Mutating a minibinder against a Rhodobacterales acetyltransferase

The starting design was a 79-residue helical minibinder that rested its first and third helices against a GNAT family acetyltransferase from Rhodobacterales. All structures and changes in binding described here were computed, not measured.

Target sequence: MNLADDIMLTTDRLVLRKPQAQDWPAMRDFYLTDRSYWVGGPKEPEASWRGWASDIGHWEMRGFGGWVAVRKDTGAAIGRFGPYYPIEWPEKEIGWSLWDANLEGQGYAFEAAKATLAHAFTILGWTTAVSYVHANNAPSARLAERLGAVLDGDAARPQRDFEVLVYRHNPAKVLA

Starting binder: SDDEALDALDEEALVAFNELNQFVRQIEKEAKEKGTKGDPAAVAKAKEMFKKILEKNSKLDPAILAMNKSYFEQAFAKL

The binder's first helix ran from the target's C-terminal Ala172 and Leu175, past Thr122, to Leu3. Its third helix laid Ile64, Met67, Tyr71 and Phe72 along the target helix spanning Lys114 to Ile123. In the preceding loop, binder Asp61 formed a salt bridge with target Lys114. Each candidate was built on, and compared with, the best design so far, called the incumbent.

The first candidate changed asparagine 18 to arginine and glutamate 28 to leucine. By prediction, it may well have bound as tightly as the start, which was retained. Arg18 reached target Gly125, while Leu28 stayed against target Leu3 but could not hydrogen-bond to its backbone. Either the changes mattered little or they cancelled.

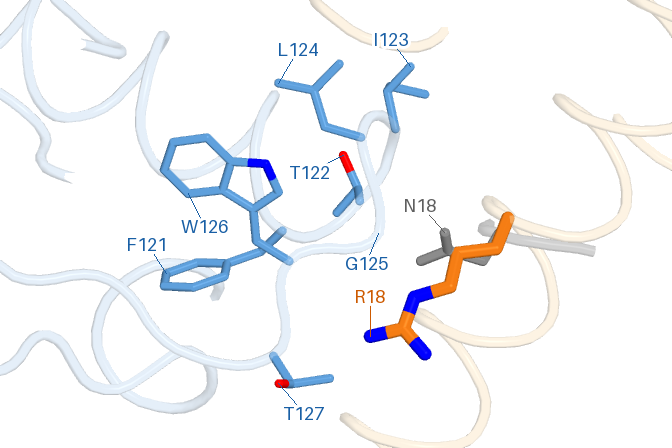
Asparagine 18 to arginine beside target Phe121 through Thr127, with the old side chain gray, the new one orange and the target blue. In every panel, a dashed line is a polar contact in that particular model; the discussion ignores those that don't recur across predictions.

Next came arginine 25 to valine with glutamine 74 to methionine, and the computed expectation was much weaker binding. Val25 lost a marginal contact with target Asn2. Met74 lay against target Ile7 and Met8 but lacked glutamine's hydrogen bond to the Met8 backbone, which may have left a polar group covered and unpaired.

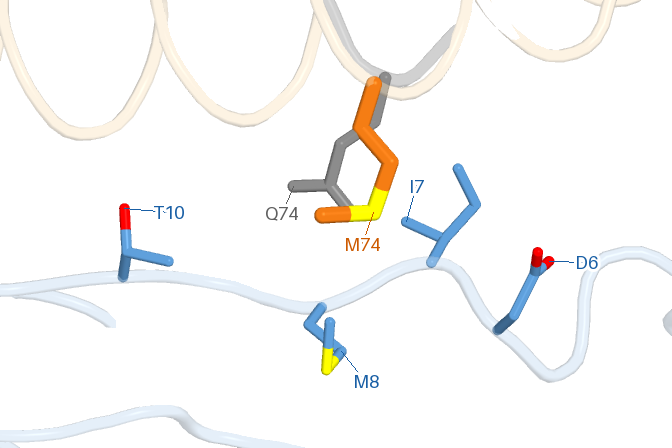
Glutamine 74 to methionine near target Ile7 and Met8.

With aspartate 10 to alanine and serine 70 to aspartate, predicted affinity rose, and this candidate became the incumbent. Ala10 still touched target Ala172, and Asp70 preserved the hydrogen bond to target Thr10. Removing a carboxylate from a nonpolar patch plausibly helped, since stripping water from a charge is costly, but neither mutation was tested alone.

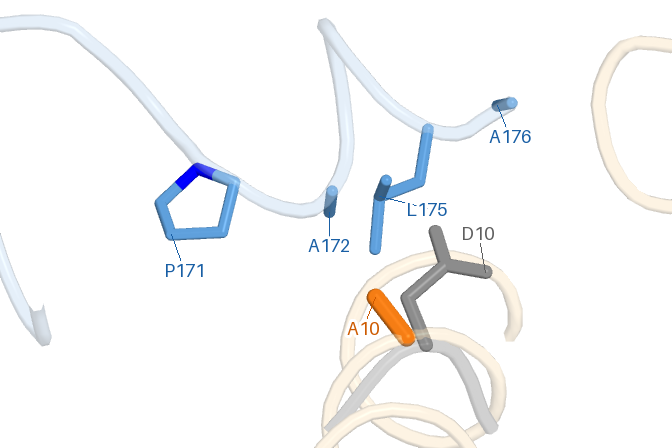
Aspartate 10 to alanine near target Ala172 and Leu175.

The candidate carrying arginine 25 to glutamate and leucine 60 to lysine was modelled to bind far less tightly than the incumbent. Glu25 made no lasting contact, where arginine had grazed target Ile123. Leu60 had rested on target Leu175, which lysine only brushed, so lost hydrophobic packing was one likely cost.

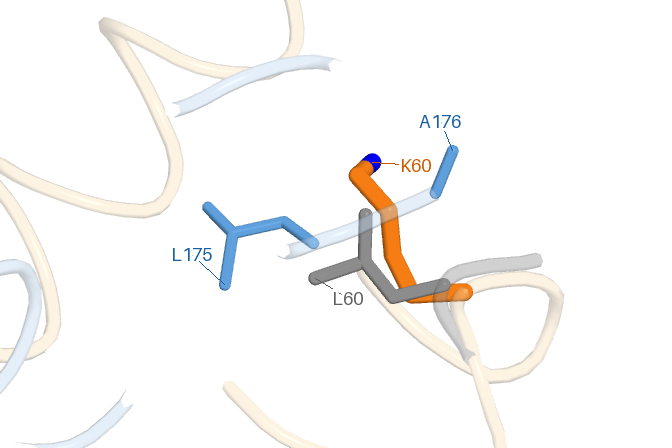
Leucine 60 to lysine beside target Leu175 and Ala176.

Changing aspartate 3 to glutamate and aspartate 7 to glutamate was predicted to strengthen binding, and both mutations were carried forward. Glu3 remained at the fringe of target Lys173, while Glu7 settled against target Ala172 and Lys173, where aspartate had made little contact. An extra methylene probably brought the same negative charge within better reach of the lysine.

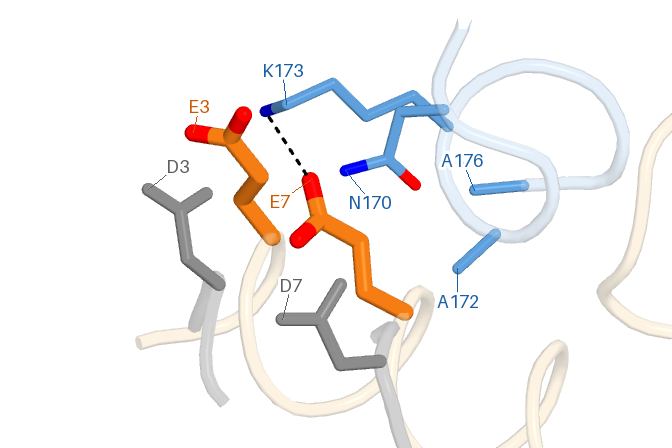
Aspartates 3 and 7 to glutamate near target Ala172 and Lys173.

After leucine 14 to isoleucine and aspartate 70 to serine, computed affinity climbed, giving a new incumbent. Ile14 kept target Pro171 and Leu175 but left Phe121, and the restored Ser70 no longer bonded to target Thr10. Those losses did not explain the gain. Elsewhere, binder Asn18 acquired hydrogen bonds to the target backbone at Phe121 and Thr122, so the helix may have seated differently.

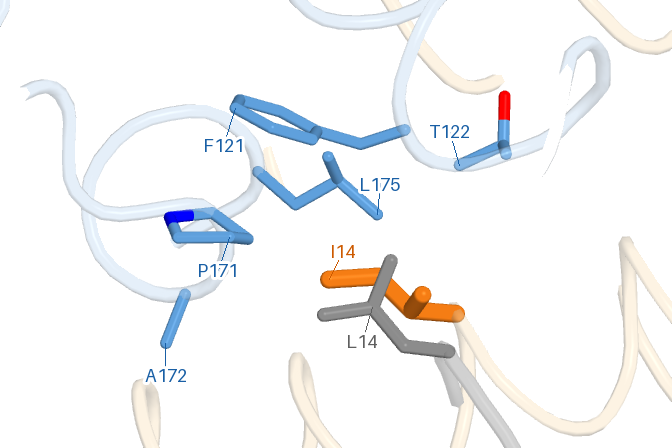
Leucine 14 to isoleucine among target Phe121, Pro171 and Leu175.

A candidate with aspartate 61 to glycine and phenylalanine 72 to leucine was expected to hold the target much less tightly. Gly61 retained the backbone hydrogen bond to target Leu175 but had no charge to offer Lys114. The smaller Leu72 fell short of target Ile123, which the ring had touched. Either loss could have been responsible.

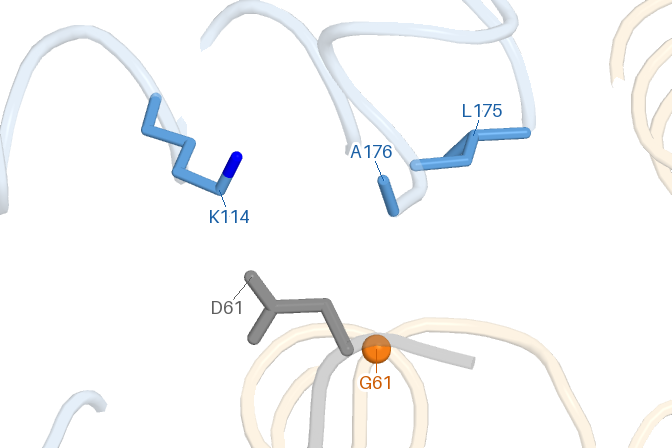
Aspartate 61 to glycine near target Lys114 and Leu175.

Mutating phenylalanine 17 to aspartate and glutamate 28 to tyrosine sharply weakened predicted binding. The complex could not be modelled reliably, so the new contacts were unknown. Phe17 had covered target Thr122, and Glu28 had bonded to target Leu3. Exchanging an interface ring for a charge seemed the likelier cause, although the bulky tyrosine could not be excluded.

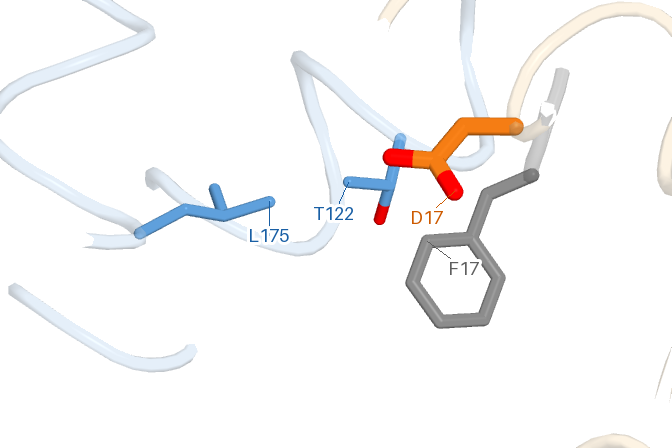
Phenylalanine 17 to aspartate, laid onto the incumbent's pose, near target Thr122 and Leu175.

With lysine 78 to glutamate and leucine 79 to lysine, modelled affinity sank below the incumbent's. Lys78 had leaned on target Ile7, and Leu79 had skimmed target Leu3. Their replacements made only glancing contact with the target's N-terminus, suggesting that the long hydrocarbon stem of Lys78 had supplied useful packing.

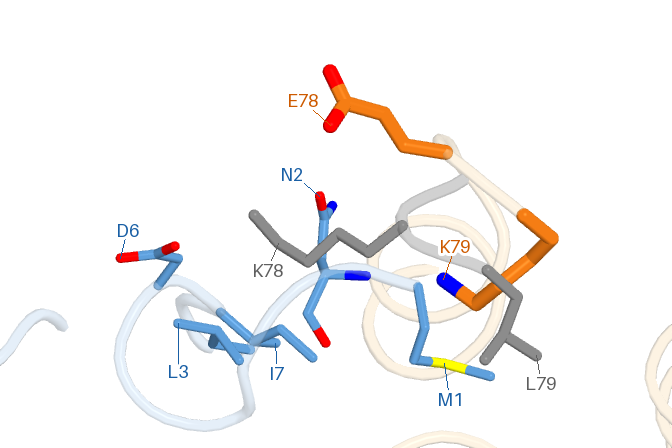
Lysine 78 to glutamate and leucine 79 to lysine near target Met1, Leu3 and Ile7.

The candidate combining alanine 10 to glycine with phenylalanine 72 to alanine was predicted to bind far more loosely. Gly10 largely withdrew from target Ala172 and Leu175, and Ala72 could not reach target Ile123. The salt bridges that binder Glu3 and Glu7 made with target Lys173 in the incumbent also disappeared. Both mutations removed nonpolar surface, and glycine may have destabilized the helix too.

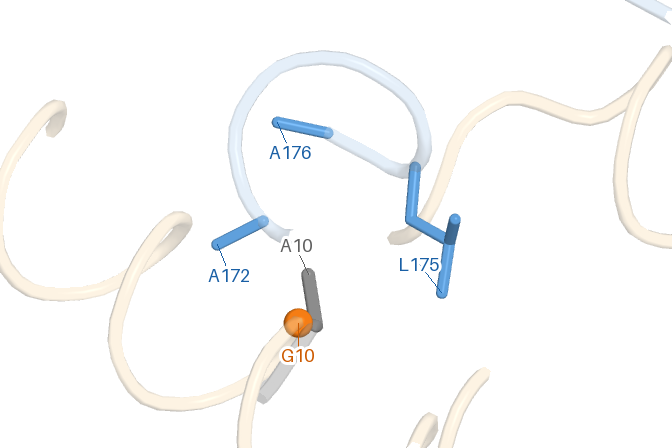
Alanine 10 to glycine beside target Ala172 and Leu175.

Glutamate 11 to leucine with asparagine 18 to valine left computed binding about unchanged, and the incumbent stayed. Leu11 met target Ala172 as glutamate had. Val18 gave up hydrogen bonds to target Phe121 and Gly125 but kept its packing and backbone bond with Thr122. New nonpolar contacts, including binder Leu6 with target Ala176, may have compensated.

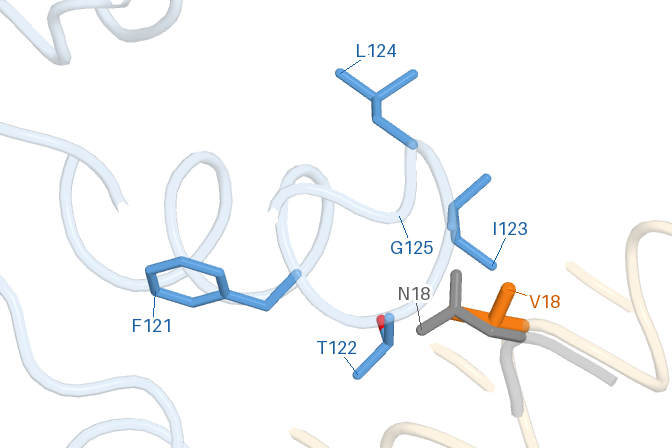
Asparagine 18 to valine beside target Phe121 through Gly125.

For methionine 67 to arginine with asparagine 68 to threonine, expected affinity fell far below the incumbent's. Thr68 maintained the hydrogen bond to target Thr122. Met67 had nestled among target Leu9, Ala115, Ala118 and His119, whereas arginine kept only Ala115 and bonded to the backbone of target Thr10. That largely nonpolar hollow probably suited a charged group poorly.

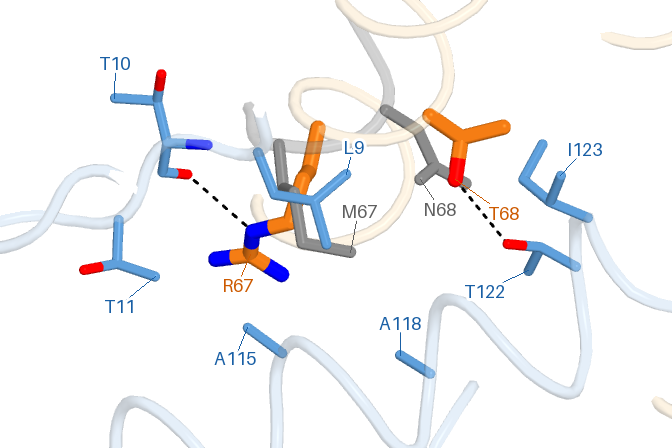
Methionine 67 to arginine and asparagine 68 to threonine near target Leu9, Thr10, Ala115 and Thr122.

The candidate with glutamate 11 to alanine and glutamate 28 to glutamine may well have matched the incumbent in predicted binding, and was not kept. Ala11 drew back from target Ala172, and Gln28 lost hold of target Leu3. Both original contacts therefore looked dispensable.

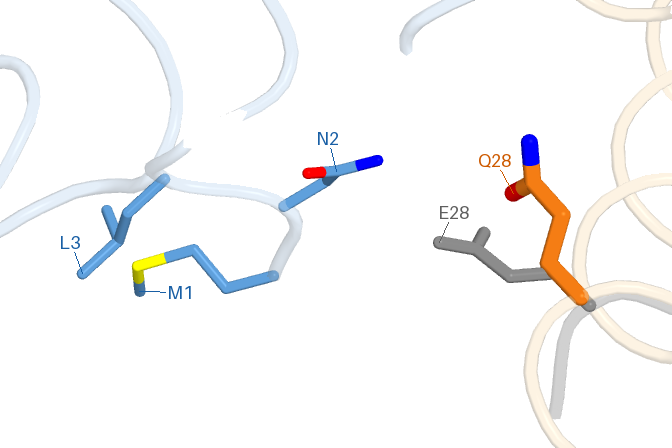
Glutamate 28 to glutamine near target Met1, Asn2 and Leu3.

Pairing glutamate 7 to leucine with glutamate 28 to glutamine made little difference to modelled binding, so the incumbent remained. Gln28 scarcely met target Leu3. Leu7 lay against target Ala172 and Lys173, but the salt bridges to that lysine vanished. Packing may have substituted for charge pairing, which often contributes little when exposed to water.

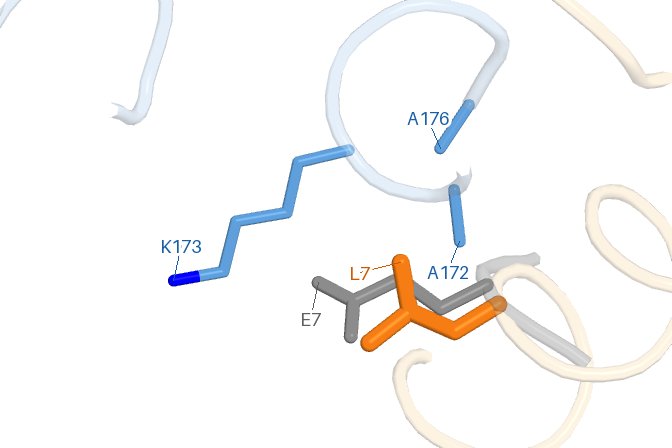
Glutamate 7 to leucine beside target Ala172 and Lys173.

With glutamate 11 to tyrosine and glutamate 28 to methionine, predicted affinity stayed roughly level, and neither was adopted. Tyr11 touched target Pro171 as well as Ala172. Met28 stayed on target Leu3, trading its hydrogen bond for contact with target Ala4. Broader contact at these positions brought no evident benefit.

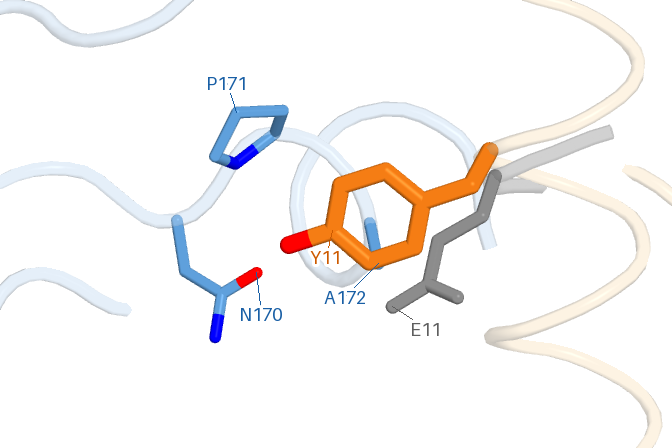
Glutamate 11 to tyrosine near target Pro171 and Ala172.

The best design overall was the sixth candidate, with a confidently modelled interface and far better predicted binding than the start. It carried aspartate 3 to glutamate, aspartate 7 to glutamate, aspartate 10 to alanine and leucine 14 to isoleucine, with position 70 back at serine.

Final binder: SDEEALEALAEEAIVAFNELNQFVRQIEKEAKEKGTKGDPAAVAKAKEMFKKILEKNSKLDPAILAMNKSYFEQAFAKL

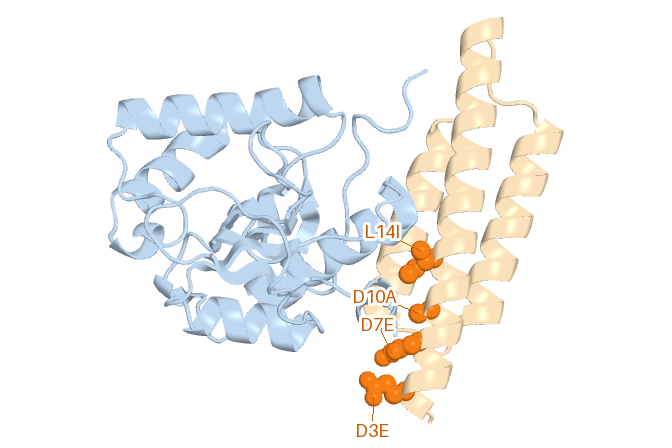
The final complex, with the target pale blue, the binder pale orange and side chains that differ from the start as orange spheres.

Against this target, the predictions favored a nonpolar center bordered by well-placed polar groups, though paired mutations left individual contributions uncertain. Facing the target's C-terminus, they favored binder Ala10, a branched hydrophobic Ile14, and glutamates at 3 and 7, with leucine also tolerated at 7. Across the center they favored aromatic Phe17 and Phe72 on target Thr122 and Ile123, and flexible, nonpolar Met67 beside target Ala118. The preferred polar partners were binder Asp61 for target Lys114 and binder Gln74 for the backbone of target Met8. Binder Ile64 and Tyr71 also lined the interface but were never varied.

Binder positions 11, 18 and 28 accepted several kinds of side chain. The candidates to avoid, by prediction, were those that put charge at 17, 60 or 67, glycine at 10 or 61, a smaller residue at 72 or methionine at 74, or that replaced Arg25 or the Lys78 and Leu79 pair.